# Side-chain replacements in a nanobody against CbpM

Our target is the chaperone modulatory protein CbpM from Acetobacteraceae: MITLETLCMRIGNVPQDEVLGWIDSDWLRPEGGRGHYLFREIDEARARLILELRDDMGINTEGMPVVLSLLDQLYAARRQMLRLREAISVPRENELRSRLRALLASTQD

Our starting nanobody, numbered sequentially along the chain, is: EVKLVESGGGLVQPGGSLRLSCAASGFLLSLLILGWYRQTPGKQRDLVADIDAFGLTIVGDSVKGRFTISRDNTKNTVYLQMNSLKPEDTAVYYCAARYIFSPPPDYWGQGTQVTVSS

Co-folded model of the target and the binder:
Amino acid sequence: MITLETLCMRIGNVPQDEVLGWIDSDWLRPEGGRGHYLFREIDEARARLILELRDDMGINTEGMPVVLSLLDQLYAARRQMLRLREAISVPRENELRSRLRALLASTQD
Amino acid sequence: EVKLVESGGGLVQPGGSLRLSCAASGFLLSLLILGWYRQTPGKQRDLVADIDAFGLTIVGDSVKGRFTISRDNTKNTVYLQMNSLKPEDTAVYYCAARYIFSPPPDYWGQGTQVTVSS
Repeated sequence: MITLETLCMRIGNVPQDEVLGWIDSDWLRPEGGRGHYLFREIDEARARLILELRDDMGINTEGMPVVLSLLDQLYAARRQMLRLREAISVPRENELRSRLRALLASTQD
Repeated sequence: EVKLVESGGGLVQPGGSLRLSCAASGFLLSLLILGWYRQTPGKQRDLVADIDAFGLTIVGDSVKGRFTISRDNTKNTVYLQMNSLKPEDTAVYYCAARYIFSPPPDYWGQGTQVTVSS
């Protein structure tokens, strides 16, 4: 976890009040509270994304929450696909045996 | 425009280790999923592992537990640590980049040969 000062330096010496504005706008949601914010690596990655969307794509203040919401949904779908992939690839032995027994019992009837 | 520069391939004995590196440069790097694919002659390129800017990884079943992917967003570099190498891991390894909403990678490196033989 890093402080607001460290985050601002790491993402390109961004003014602290600008990042505070992102928090106020709910674009960024660090831990802690006013004067004592703490940022995880995921918060730093999101801050870099906000800068790229603003500076490289020209997303304005009105568009930013829409774009961030759509991207959040895409990344959530990726996490959900990973969870599904793991459930298929490494099934638990007891759960797999129960499902196989149920299927075999239904075919005998 | 995204450019990918690979390094770290070579010849290694079975059971050995290699670390591949891929430096990314260009536009909208925080939206890219960076990864490694491998190809043997006559086969399609297969996903080895990929990682997004937020640290979520997908690792291919055949290398799970042996290969680890990591990403340094400050350097925009992705690494593939390959341990317990087997002869069947012999292939050309390609660094690749795609956006989360674009299933095939849009950007590819030139590839680096990894050969595992005694």

Every structure and binding outcome here is a computational prediction, and none comes from an assay.

## 1. L31K

We begin with L31K in the nanobody's first binding loop, CDR1, where Leu31 rests against the target's Leu49 and Leu71. The prediction marks this replacement as strongly affinity-reducing. No reliable pose emerges, probably because a charged lysine is costly to bury between leucines. We keep the starting design.

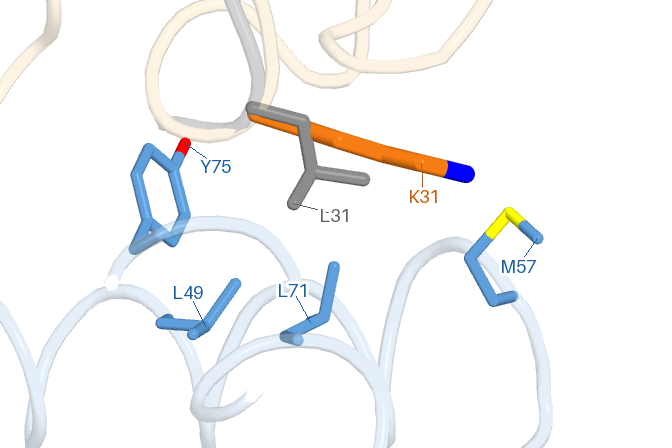
L31K, with the old side chain in gray, the new one in orange, and target residues Leu49, Met57, Leu71 and Tyr75 in blue. In every panel, a dashed line is a polar contact in that particular model; a bond that most other predictions lack is treated as absent in the text.

## 2. A53S

In CDR2, Ala53 just grazes the target's Ala45. If we introduce A53S, we see tighter predicted binding. Serine brushes both Ala45 and Tyr75 of the target, while our Phe101 eases away from target Leu74. These small shifts do not really explain the gain, but this becomes the best design so far.

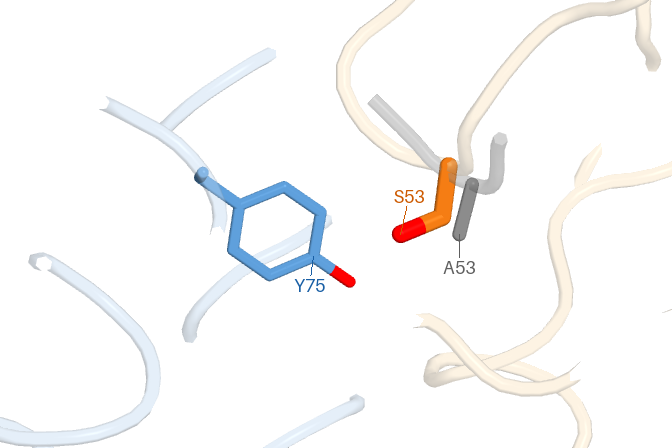
A53S beside the target's Tyr75.

## 3. P103W

Now to CDR3, where P103W replaces a proline in faint contact with the target's Asp109. This candidate should bind about as well as the best design so far. The tryptophan finds no lasting partner. Elsewhere, our Ile58 and Phe101 gain packing while Asp52 and Ile58 lose theirs against target Arg78, perhaps an even trade. We keep proline.

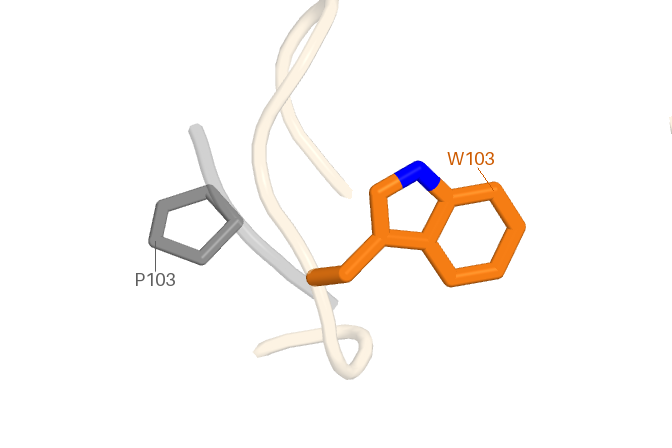
P103W, with the old binder laid onto the new pose and no target residue near enough to draw.

## 4. L31Y

With L31Y, we offer an aromatic ring where our leucine meets the target's Leu49 and Leu71. The computed verdict is a large loss of affinity. The complex has no dependable pose, which suggests that tyrosine is too bulky, or its hydroxyl too polar, for this spot. Leucine stays.

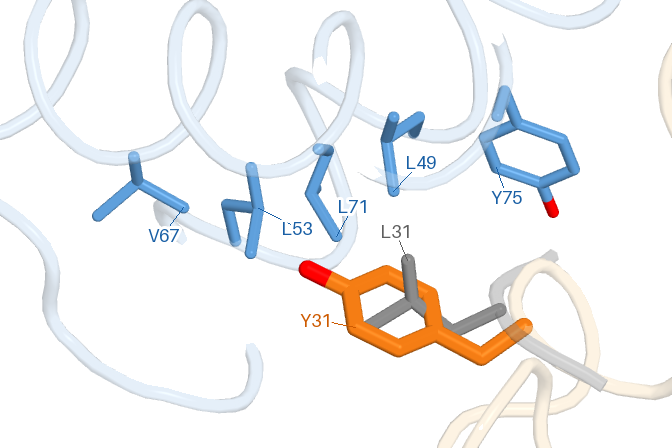
L31Y among target residues Leu49, Leu53, Val67, Leu71 and Tyr75.

## 5. F101G

Our Phe101, in CDR3, now only skims the target's Leu74. If we remove its side chain with F101G, the modelled binding tightens. Glycine lightly touches target Leu74 and Asp109, and our Asp61 gains a salt bridge to the target's Arg101. Perhaps shedding an underused ring lets the loop settle more comfortably. We carry F101G forward alongside A53S.

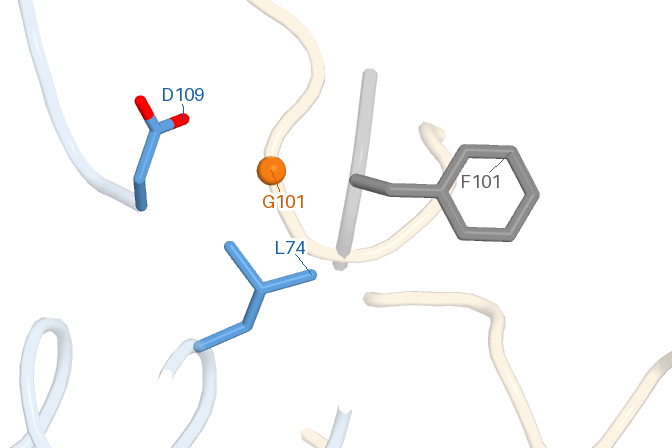
F101G with the target's Leu74 and Asp109.

## 6. L31I

What about L31I, which swaps the leucine lying against target Leu49 and Leu71 for its isomer? This candidate is expected to bind less tightly than the best design so far. Isoleucine holds on to Leu71 but loses Leu49. Its branch sits closer to the backbone, so shape appears to matter here as well as hydrophobicity. We keep leucine.

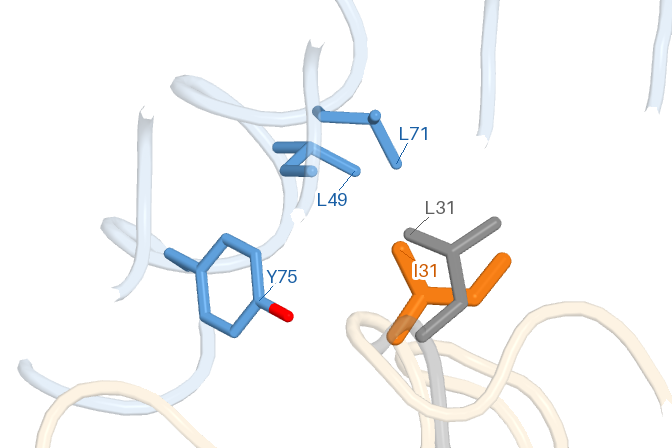
L31I with target residues Leu49, Leu71 and Tyr75.

## 7. D52M

Next is D52M in CDR2. Asp52 lies against the target's Tyr75 and Arg78 and forms a salt bridge with that arginine. The replacement is predicted to reduce affinity sharply, and we get no trustworthy pose. Methionine cannot pair with a positive charge, so the missing salt bridge is a likely cause, though the longer side chain may also crowd the site. Aspartate stays.

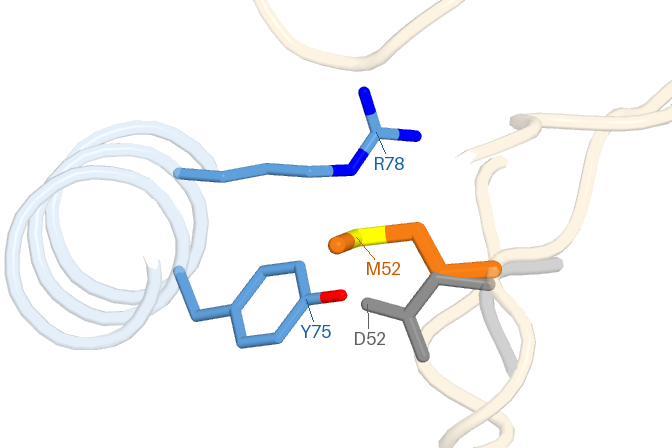
D52M beside the target's Tyr75 and Arg78.

## 8. I58T

Further along CDR2, Ile58 currently leans on the target's Arg85 and Gln108. If we introduce I58T, we see looser predicted binding. Threonine only brushes target Arg78 and Leu82. Our Pro103 picks up target Gln108, but Arg78 loses its packing with our Asp52 and its backbone hydrogen bond with our Leu56, and the Asp61 bridge goes too. A smaller, more polar residue may support this loop less well, so we keep isoleucine.

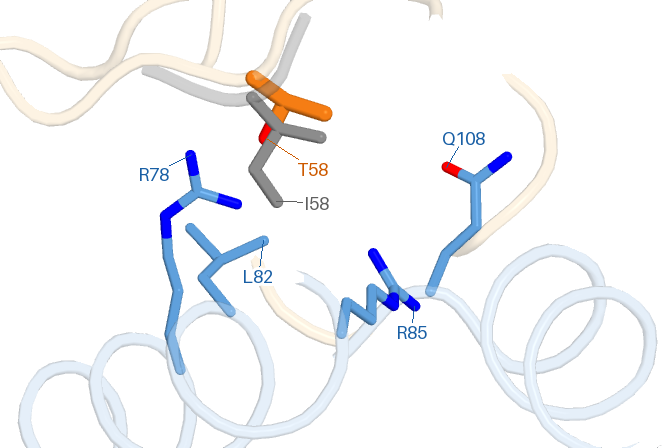
I58T with target residues Arg78, Leu82, Arg85 and Gln108.

## 9. L29T

Back in CDR1, L29T changes a residue that makes a backbone hydrogen bond to the target's Glu52. By prediction, this candidate should match the best design so far. Threonine keeps that bond and adds a side-chain hydrogen bond to Glu52, while our Asp61 loses its bridge. The new bond may do little more than replace one to water. We leave it aside.

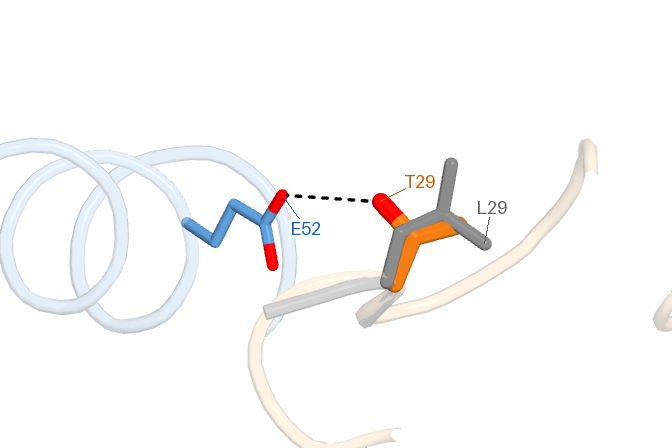
L29T next to the target's Glu52.

## 10. F54M

Now consider F54M, in CDR2, where Phe54 nestles among the target's Ile42, Ala45, Arg46 and Tyr75. The computed effect is strongly affinity-reducing. Methionine retains Ile42 and Tyr75 but gives up Ala45 and Arg46, and a new hydrogen bond from our Ser53 to Tyr75 does not compensate. A broad, rigid ring probably fills this space better than a flexible chain. Phenylalanine stays.

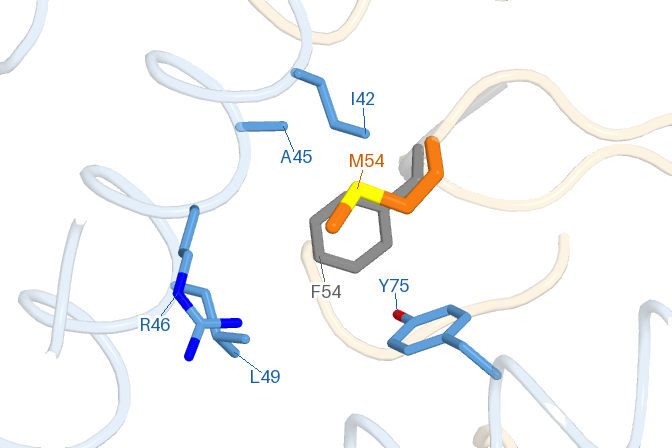
F54M among target residues Ile42, Ala45, Arg46, Leu49 and Tyr75.

## 11. I58Y

We return to Ile58 and its target neighbors, Arg85 and Gln108. If we introduce I58Y, predicted binding holds steady. Tyrosine settles against target Leu82 and Arg85, and our Asp61 bridge is lost. The ring plausibly supplies nonpolar surface that threonine lacks, but it brings no advantage, so we keep isoleucine.

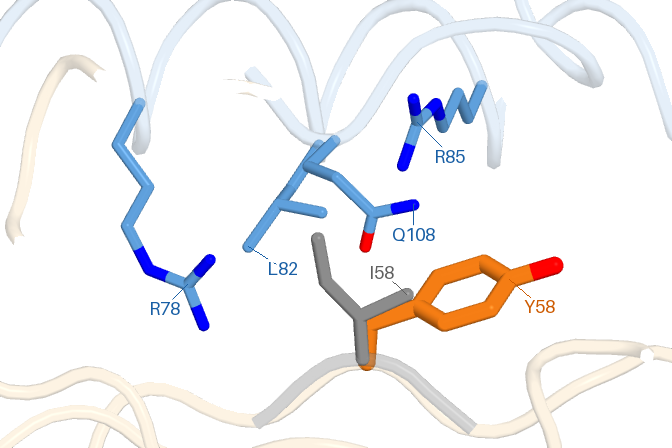
I58Y with the target's Arg78, Leu82, Arg85 and Gln108.

## 12. L28Y, G101N and S102Y

Here we combine L28Y, G101N and S102Y. In CDR1, Leu28 presses on target Glu52 and Met57. In CDR3, Gly101 grazes target Leu74 and Asp109, and Ser102 grazes Gln108 and Asp109. This candidate is expected to bind far less tightly than the best design so far. It has no reliable pose. Every replacement adds bulk, so crowding is plausible, but we cannot single out a culprit. We take none forward.

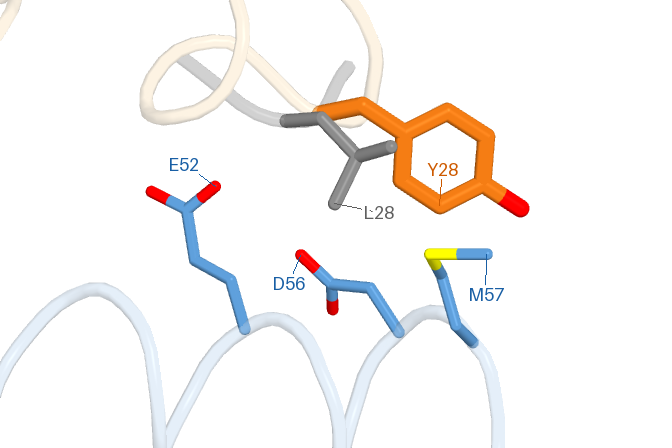
L28Y with target residues Glu52, Asp56 and Met57.

## 13. S102G

S102G strips the side chain from the CDR3 serine that skims target Gln108 and Asp109. The prediction labels it affinity-neutral. Glycine makes no persistent contact, and our Asp61 bridge again disappears, suggesting that neither the serine nor that bridge contributes much. We keep serine.

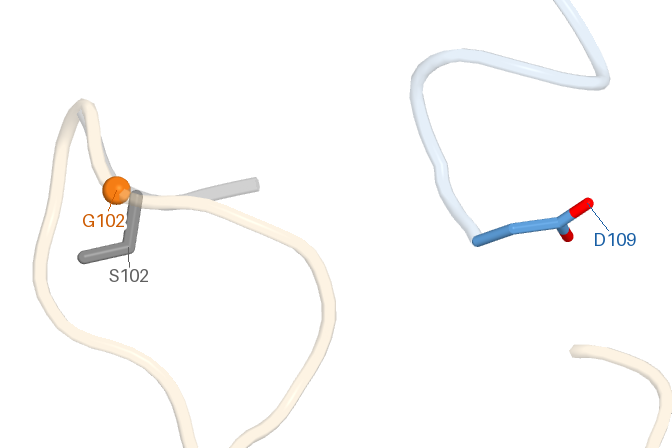
S102G near the target's Asp109.

## 14. F27R, D52Y and I58H

Our Phe27, in CDR1, rests on target Asp56. In CDR2, Asp52 engages target Tyr75 and Arg78, and Ile58 meets Arg85 and Gln108. If we introduce F27R, D52Y and I58H together, we see much looser modelled binding, with no convincing pose. Losing the Asp52 salt bridge would fit what we see with D52M, although the other replacements may contribute. We drop all three.

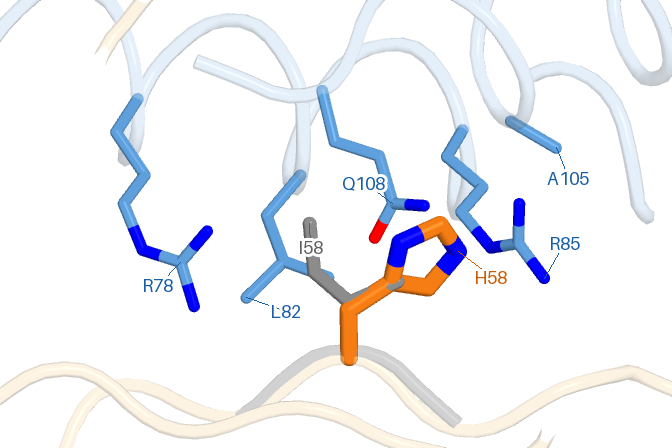
I58H, with the variant laid onto the earlier design's pose, near target Arg78, Leu82, Arg85, Ala105 and Gln108.

## 15. L29K, S53A and P103G

This candidate changes each loop, with L29K, S53A and P103G. Leu29 has its backbone bond to target Glu52, Ser53 brushes target Ala45 and Tyr75, and Pro103 has no regular partner. The prediction is that it should bind more tightly than the best design so far.

Lys29 keeps the backbone bond, the restored Ala53 grazes only Ala45, Gly103 stays free of steady contact, and our Asp61 bridge is lost. The contacts do not explain the gain. Lysine might suit the acidic surface nearby, or glycine might relax CDR3, but we cannot assign credit. We carry all three forward.

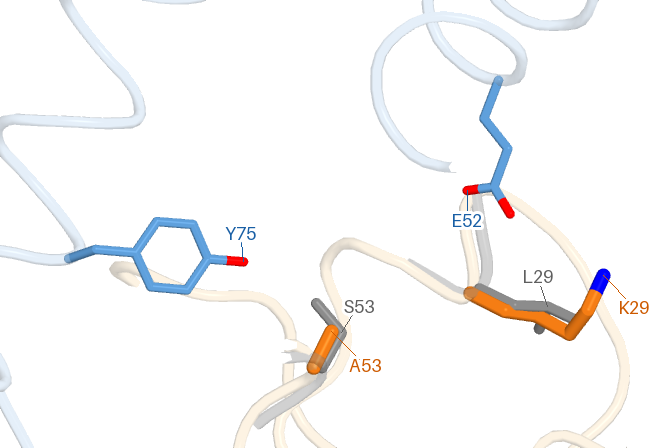
L29K and S53A with the target's Glu52 and Tyr75.

## 16. I100V

I100V trims one carbon from Ile100, the CDR3 residue tucked against target Leu74, Tyr75 and Arg78. The computed verdict is a large drop in affinity. Valine still reaches Leu74 and Tyr75 but loses Arg78. Our Ser30 also loses its packing against target Leu49 and its backbone hydrogen bond to Tyr75, so isoleucine's extra reach may help seat CDR1 too. Isoleucine stays.

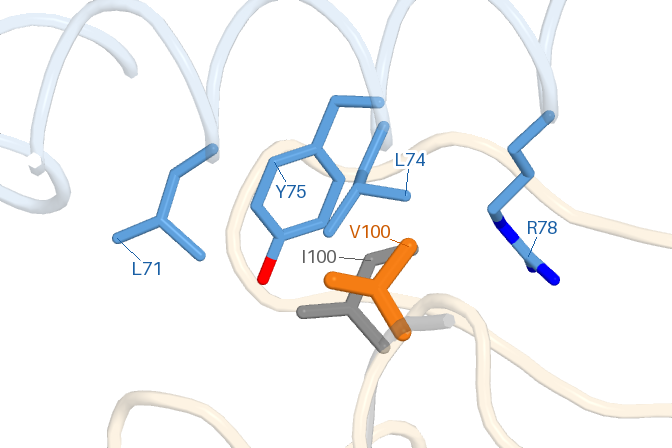
I100V among target residues Leu71, Leu74, Tyr75 and Arg78.

## 17. R98K

Our Arg98, in CDR3, sits close to another positive charge, the target's Arg78. If we introduce R98K, predicted binding stays about level. Lysine has no steady contact with the target, which suggests that the close approach of like charges costs little to begin with. We keep arginine.

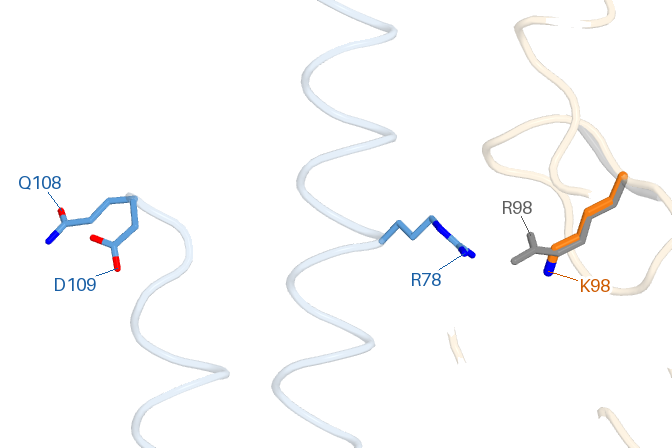
R98K with the target's Arg78, Gln108 and Asp109.

## 18. K29R

K29R exchanges one positive side chain for another where CDR1 makes a backbone bond to target Glu52. This candidate is expected to bind about as well as the best design so far. Arginine preserves the bond, as we might expect of an interaction through the backbone. Lysine stays.

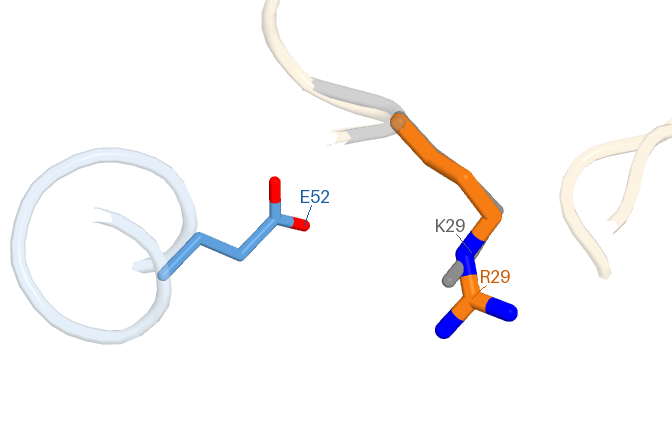
K29R beside the target's Glu52.

## What CbpM wants from a binder

Our best design overall is candidate 15, which differs from the start by L29K, F101G and P103G: EVKLVESGGGLVQPGGSLRLSCAASGFLKSLLILGWYRQTPGKQRDLVADIDAFGLTIVGDSVKGRFTISRDNTKNTVYLQMNSLKPEDTAVYYCAARYIGSGPPDYWGQGTQVTVSS

Its predicted binding is far better than the starting design's, and its interface is modelled with confidence.

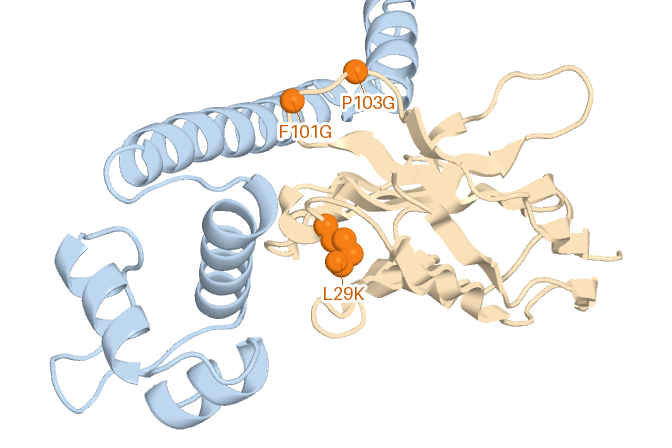
The whole final complex, with the target pale blue, the binder pale orange, and side chains that differ from the start as orange spheres.

The predictions favor a binder that surrounds the target's Arg78. Our Asp50 and Asp52 pair with its charge, Ile33, Leu56, Ile58 and Ile100 lie against it, and Leu56 adds a backbone hydrogen bond. They also favor closely fitted nonpolar side chains on the target's helices: leucine at binder position 31, the phenylalanine ring at 54 and isoleucine at 100. Position 58 accepts isoleucine or tyrosine.

In CDR1, Phe27 and Leu28 cover target Asp56 and Met57, while residues 29 and 30 hydrogen-bond to target Glu52. Position 29 tolerates varied side chains, and CDR3 positions 101 to 103 each accept glycine, with an isolated gain only at 101.

What the predictions would have us avoid is charge, bulk or altered branching at 31, losing the acid at 52 or the ring at 54, a small polar residue at 58, and shortening the side chain at 100 by even one carbon.